# Shaping a nanobody against a WYL domain protein

The target, a WYL domain-containing protein from Bacteroidales: MPLRRIVIKCTGEQPQYLRALPLHYSQEETEQHDGWSLFGYYLAPTNEFYRKILAPREFMEIVSPEEVRQEYAAILEKMLGQHR

The starting binder, a nanobody: QVQLQESGGGLVQAGGSLKLSCTASGLPLSDIAAGWFRQIARKKREFVASIVGARGLINYLDSVKGRFIISRDDAKNTLYLQMNSLKPEDTAVYYCAALDPNKPPGGPGGYYYWGQGTQVTVSS

Predicted starting complex, target first:
């Protein structure tokens, strides 16, 4: 599985948590703004990674690359369907 | 080989406008993080604006919000910064920067590739 450069938008208190305890050794805060940040990762987007993004719920959003964003969206769509 | 080439800098009166361009070769800009930074004399480079991912998430430094407009032309693989209502404090060297999707992060803000910069001077 190829390594990908993944950019995630983080809102709420999630940036504070990520600064205190990074999700992956490649984590880098690429942009810091008032009330939200972008975090970069360099990793293979496996189910292990997606589980970590699920825990903070809506406070982490995959922004790029589009293929990884859409793969995660498919997981969320299935979960939503199971809870309707 | 990845190259970023800025153009469009120059001297302008306060209140005026300039449009910066950054043409990329060897790296498509359409689904990555790309943006503009500036270096004011004797200060660290500061973030100015970015456009991130295929959906084009746009972000600005608070002090330029409403005056500067970032955009991306995917067909020309070119990033733009329209700078309006320029102030003397906007005087800086402006750098184009981009993240390589296949390389680990490096440089300020995690950007990997940098242009050589273009000077913007705003006279009072």
């Amino acid at each position: 599985m190829p390594l990908r450069r993944i950019v995630i938008k983080c809102t709420g208190e999630q940036p504070q948590y990520l600064r205190a305890l990074p999700l992956h050794y490649s984590q880098e805060e690429t942009e810091q703004h008032d009330g939200w940040s972008l975090f970069g990762y360099y990793l293979a987007p496996t189910n292990e990674f997606y589980r970590k993004i699920l825990a903070p719920r809506e406070f982490m959003e995959i922004v790029s690359p589009e293929e990884v964003r859409q793969e995660y969206a498919a997981i969320l769509e299935k979960m939503l369907g199971q809870h309707r | 080989q990845v190259q970023l080439q800025e153009s469009g800098g120059g001297l302008v009166q306060a209140g005026g406008s300039l449009k910066l361009s950054c043409t990329a070769s060897g790296l498509p800009l359409s689904d990555i993080a790309a943006g503009w930074f500036r270096q004011i004399a004797r200060k660290k480079r500061e973030f100015v604006a970015s456009i991130v991912g295929a959906r084009g998430l746009i972000n600005y430094l608070d002090s330029v919000k409403g005056r500067f407009i970032i955009s991306r032309d995917d067909a020309k693989n070119t990033l733009y910064l329209q700078m309006n209502s320029l102030k003397p404090e906007d005087t800086a060297v402006y750098y184009c920067a981009a993240l390589d999707p296949n390389k680990p992060p490096g440089g300020p803000g995690g950007y990997y590739y940098w242009g050589q910069g273009t000077q913007v001077t705003v006279s009072s």

Let's get our bearings on the site. It is mostly strand, offering the target's basic Arg5 and Lys9, acidic Glu28, Glu31 and Glu61, and hydrophobic Val7, Trp36, Tyr42 and Val63. A neighbouring helix adds Glu66 and Arg69. The nanobody reaches this surface mainly with CDR2 and CDR3.

Residues are numbered sequentially along each chain, without an antibody scheme. Every swap is in the binder, and every mutant is made from, and compared with, the best design so far. All structures and binding effects here are computed rather than measured, and they may be mistaken.

## CDR2 and CDR3 along the strands

We begin in CDR3 with p.Gly109Phe, where the glycine only grazes the target's Glu28 and Thr30. The swap is predicted to be tolerated, with no real gain, so we leave it. The ring makes the same faint contacts, suggesting there is room here but no pocket to fill.

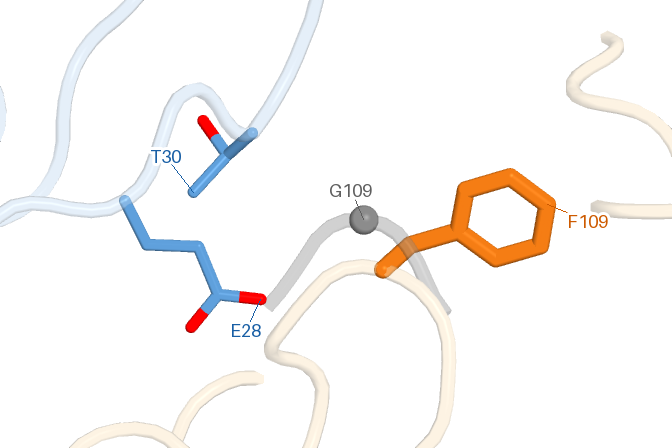
The p.Gly109Phe swap near the target's Glu28 and Thr30, with the old residue in gray, the new in orange and target residues in blue. Here and below, any dashes link polar atoms that lie close in one sampled model; only those that persist from model to model count as bonds in the text.

Over in CDR2, p.Gly53Arg replaces a glycine that brushes the target's Val63 and Ser64. This mutant underperforms in silico. No reliable pose emerges, so we can only suspect that the loop has trouble accommodating a side chain here.

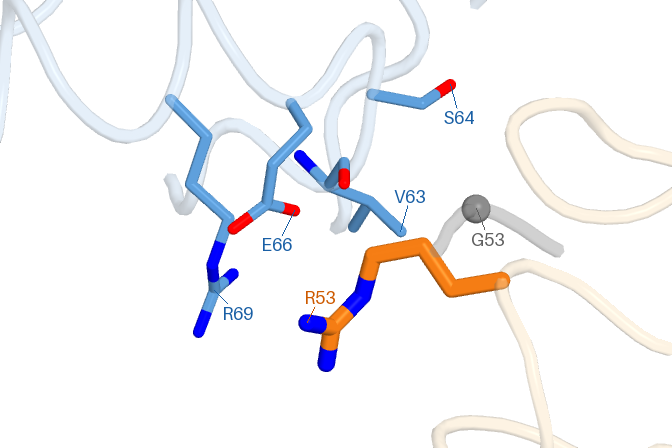
The p.Gly53Arg swap with the target's Val63, Ser64, Glu66 and Arg69.

Now consider p.Leu99Glu, in CDR3, where the leucine rests against the target's Arg5. The modelled interface improves, and we keep the swap. Glutamate preserves the packing and adds a salt bridge to Arg5. Answering that positive charge apparently outweighs the loss of the binder's Gly110 backbone hydrogen bonds to the target's Arg5 and Glu28.

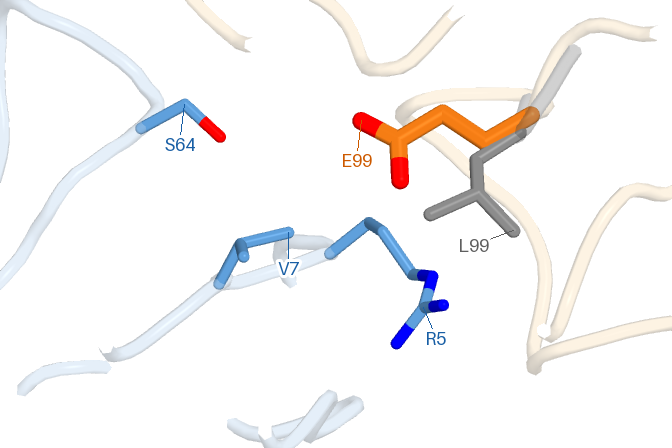
The p.Leu99Glu swap with the target's Arg5, Val7 and Ser64.

With p.Gly53Glu, we return to the glycine beside the target's Val63 and Ser64. The result is far inferior by the score, again without a trustworthy pose. Both charges have now fared poorly, which points toward size or backbone geometry.

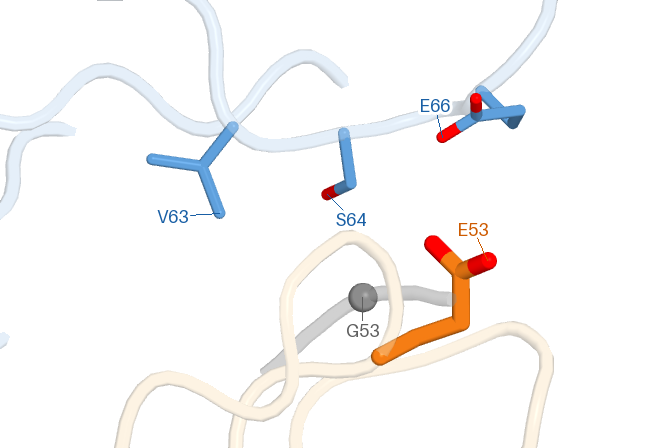
The p.Gly53Glu swap with the target's Val63, Ser64 and Glu66.

## Around the target's Glu31 and Trp36

In CDR2, p.Asn59Gly removes a side chain that hydrogen-bonds to the target's Glu31 and lies against His33 and Trp36. This mutant strongly outperforms in silico and becomes the best design so far.

Glycine itself hardly meets those residues, but other contacts shift. The binder's Leu57 now packs against the target's Lys9. Its Arg55 trades a salt bridge with Glu66 for one with Glu61, while coming near the like-charged Lys9, and its Pro105 leaves Glu28. Perhaps removing the side chain lets CDR2 settle more comfortably: a hydrogen bond need not be worth the space it takes.

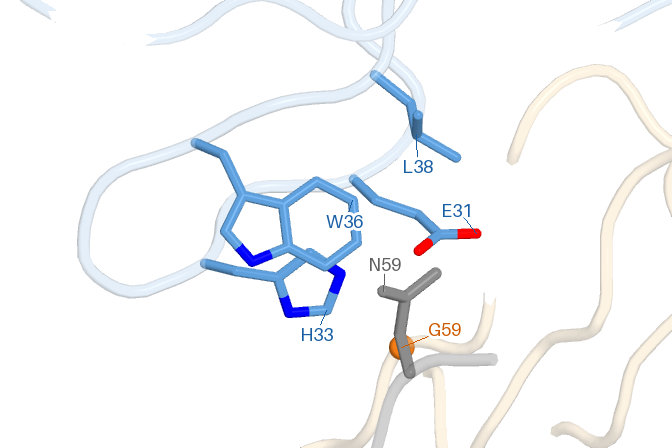
The p.Asn59Gly swap with the target's Glu31, His33, Trp36 and Leu38.

Next comes p.Tyr111Met. This CDR3 tyrosine originally hydrogen-bonded to the target's Glu31 but now only skims it. The swap is predicted to be advantageous, and we carry it forward. Methionine has no lasting target contact, yet the binder's Pro105 regains its packing on Glu28, and its Gly110 regains the backbone bond to Arg5. The benefit is probably indirect, through the seating of the loop.

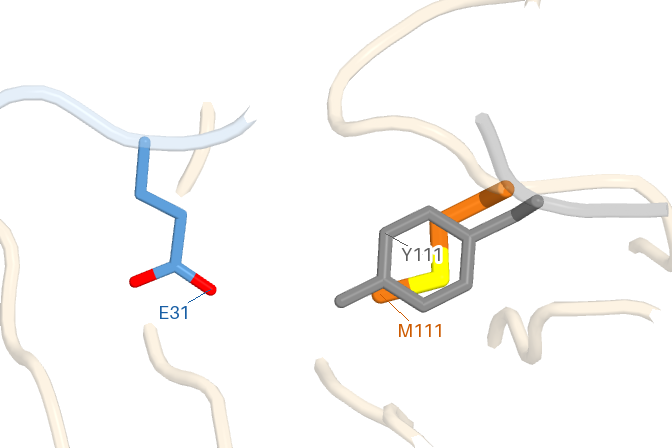
The p.Tyr111Met swap with the target's Glu31.

What about p.Gly59Asn, restoring asparagine where glycine lightly meets the target's Glu31, His33 and Trp36? The modelled interface deteriorates sharply, and no dependable pose is found. The preference for glycine therefore holds with the binder's Met111 in place.

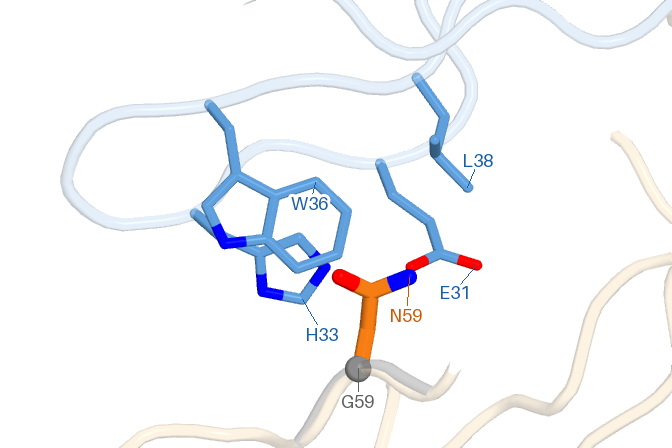
The p.Gly59Asn mutant laid onto the earlier design's pose, with the target's Glu31, His33, Trp36 and Leu38.

## The helix and the CDR3 loop

We revisit p.Gly53Glu in this background, with the glycine still just brushing the target's Val63 and Ser64. It is predicted to be very damaging. This time we have a pose: glutamate packs on Ser64, close to the like-charged Glu66. The binder's Asp31 loses its contacts with Pro65 and Glu66, although its Asn102 gains a hydrogen bond to Arg4. Since arginine also did poorly, crowding seems the common problem, with repulsion perhaps adding to it.

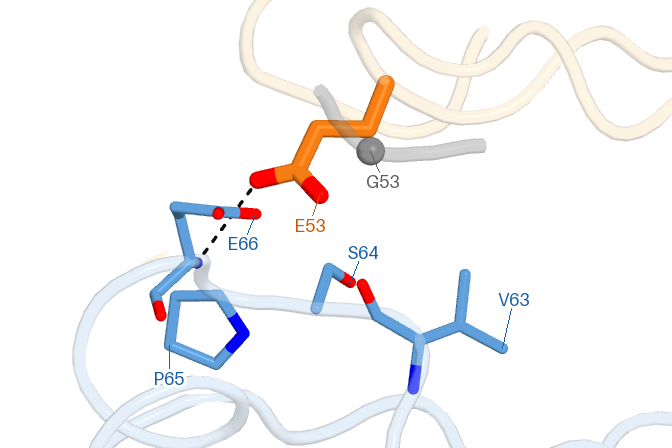
The p.Gly53Glu swap with the target's Val63, Ser64, Pro65 and Glu66.

In CDR3, p.Gly106Asp changes a glycine whose backbone hydrogen-bonds to the target's Glu28. The mutant badly underperforms in silico. Aspartate keeps no stable contact, and the binder's Pro105 and Ala54 come away from Glu28 and Glu66, respectively. The turn may need glycine's flexibility, and an acid is an unlikely partner for Glu28.

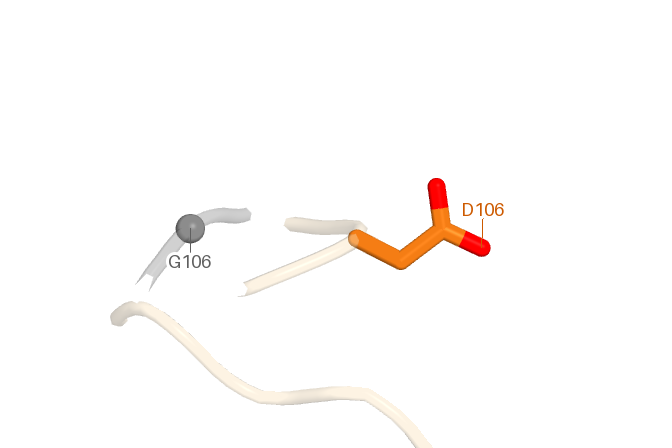
The p.Gly106Asp swap, with the old binder laid onto the new pose and no target residue near enough to draw.

Back in CDR2, p.Arg55His replaces an arginine that pairs with the target's Glu61 and packs on Arg69, while sitting near the positive charges of both Arg69 and Lys9. The two designs are about level by the score, so arginine stays. Histidine keeps the packing and hydrogen-bonds to Glu66 and Arg69. New bonds and less repulsion plausibly offset the lost salt bridge.

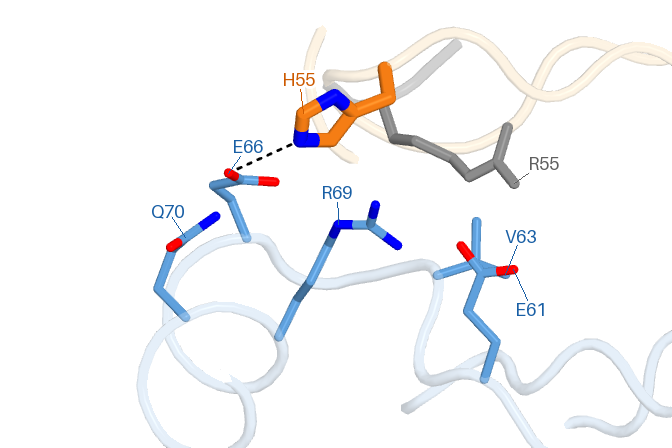
The p.Arg55His swap with the target's Glu61, Val63, Glu66, Arg69 and Gln70.

Then we have p.Asp100Ser, at a CDR3 aspartate that scarcely reaches the target's Arg5. Here the modelled interface deteriorates greatly. Serine is equally detached, while the binder's Ala54 and Pro105 lose their packing on Glu66 and Glu28. Direct contacts don't explain this, though aspartate may help hold the loop's shape.

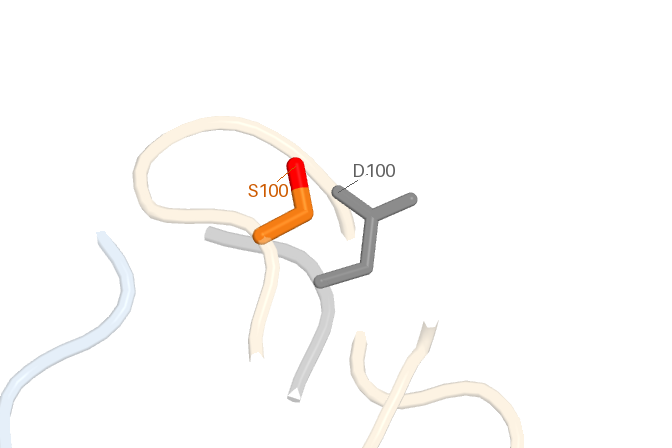
The p.Asp100Ser swap, with no target residue close enough to show.

In CDR1, p.Asp31Leu alters an aspartate that packs on the target's Pro65 and Glu66 and hydrogen-bonds to the Glu66 backbone, despite their like charges. The mutant is inferior by the score. Leucine only grazes Ser64 and Pro65, and the binder's Ala54 and Pro105 lose packing too. New contacts from its Arg55 to Glu61 and its Asn102 to Arg4 evidently don't compensate. The hydrogen bond at the start of the helix seems worth some repulsion.

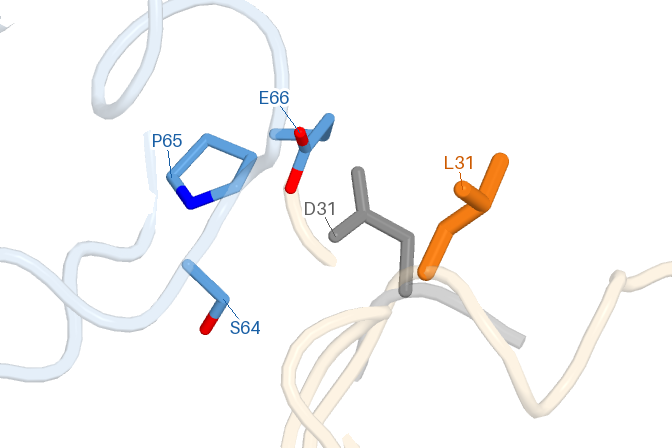
The p.Asp31Leu swap with the target's Ser64, Pro65 and Glu66.

## Across the strand surface

Now take p.Gly109Ser, where the CDR3 glycine lies at the edge of contact with the target's Thr30. Its predicted effect is neutral, and we retain glycine. Serine adds a hydrogen bond to the Thr30 backbone, but at the interface's rim that may be worth little more than a bond to water.

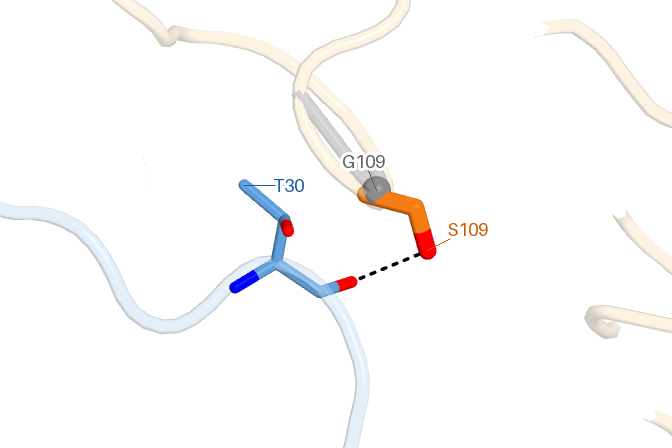
The p.Gly109Ser swap with the target's Thr30.

The swap p.Leu57Asp takes out a CDR2 leucine nestled against the target's Lys9, Trp36 and Val63. It is predicted to be damaging. Aspartate keeps only the Val63 contact and forms no salt bridge with Lys9, and the binder's Gly110 loses its bond to Arg5. This patch appears to prefer a hydrophobic side chain, despite the nearby lysine.

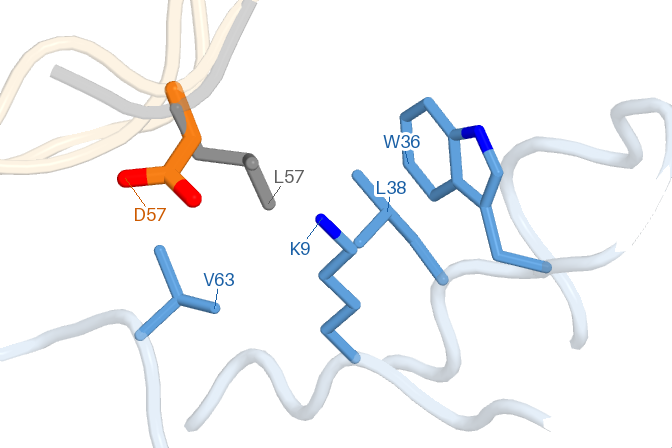
The p.Leu57Asp swap with the target's Lys9, Trp36, Leu38 and Val63.

With p.Pro101Glu, we change a CDR3 proline that makes a backbone-to-backbone hydrogen bond with the target's Arg5. This one underperforms heavily in silico. Glutamate keeps that bond, forms a salt bridge with Arg4 and packs on Pro65, and the binder's Asn102 also bonds to Arg4. But its Ala54 and Pro105 lose packing on Glu66 and Glu28. Proline's rigidity may matter more than the added contacts.

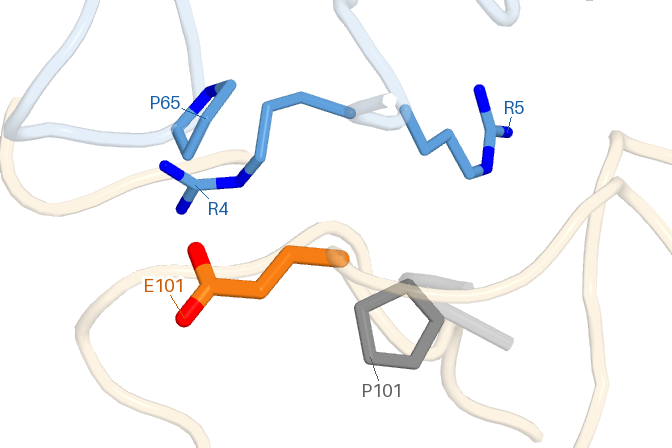
The p.Pro101Glu swap with the target's Arg4, Arg5 and Pro65.

In CDR2, p.Ala54Asn enlarges an alanine that leans on the target's Glu66. The modelled interface is essentially unchanged, so alanine remains. Asparagine makes the same contact, and its amide seemingly adds nothing useful.

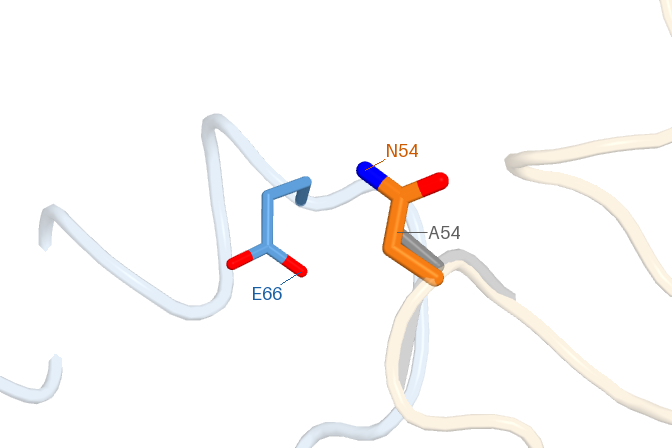
The p.Ala54Asn swap with the target's Glu66.

Nearby, p.Ile58Pro replaces an isoleucine with only glancing contact to the target's Trp36. By the score, it is much inferior. Proline's contact is just as faint, but the binder's Leu57 leaves Trp36 and its Glu99 stops packing on Arg5, though its Asn102 gains a bond to Arg4. Proline probably distorts the backbone that positions Leu57.

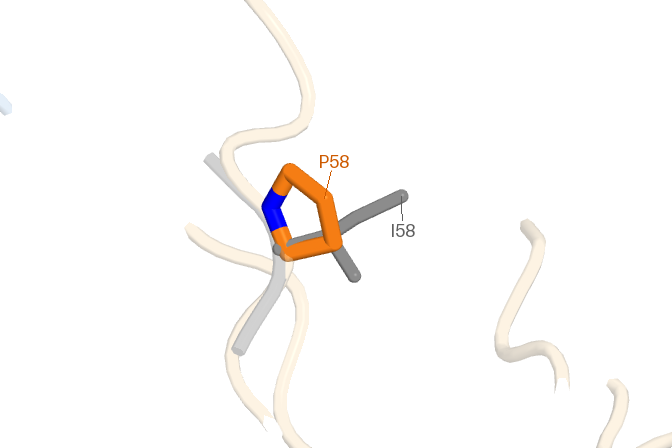
The p.Ile58Pro swap, with no target residue within drawing distance.

## The whole interface

The best design overall is p.Asn59Gly/p.Leu99Glu/p.Tyr111Met. It far outperforms the start in silico, and its interface is predicted with confidence.

Its sequence: QVQLQESGGGLVQAGGSLKLSCTASGLPLSDIAAGWFRQIARKKREFVASIVGARGLIGYLDSVKGRFIISRDDAKNTLYLQMNSLKPEDTAVYYCAAEDPNKPPGGPGGMYYWGQGTQVTVSS

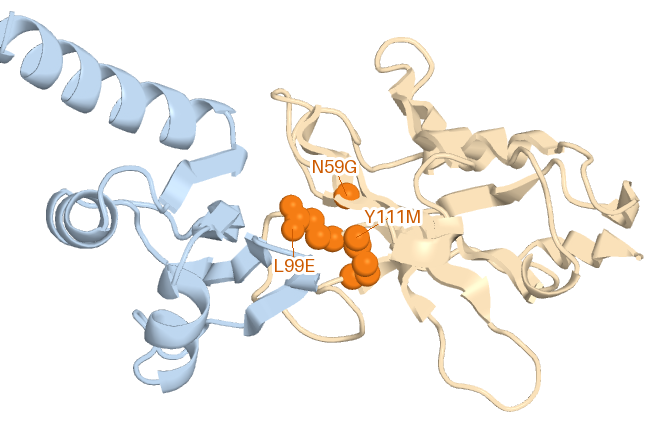
The final complex, with the target in pale blue, the binder in pale orange and side chains that differ from the start as orange spheres.

So what does this target want? The predictions favor an acid at binder position 99, facing the target's Arg5, and a hydrophobic residue at 57, against Lys9, Trp36 and Val63. They favor aspartate at 31, bonding to the Glu66 backbone, along with glycine at 59 and methionine over tyrosine at 111. The binder's Phe47 and Ser50 at Glu31, Val52 on Val7 and Val63, and Asn102, Pro104 and Pro105 around Tyr42 and Arg5 also carry the modelled interface, though none was varied.

The predictions also favor preserving the residues that appear to shape the binder's loops: Gly53, Ile58, Asp100, Pro101 and Gly106. Positions 54, 55 and 109 allow some freedom. They argue against long charged side chains at 53, an acid at 57, proline at 58, and giving up loop shape for an extra salt bridge.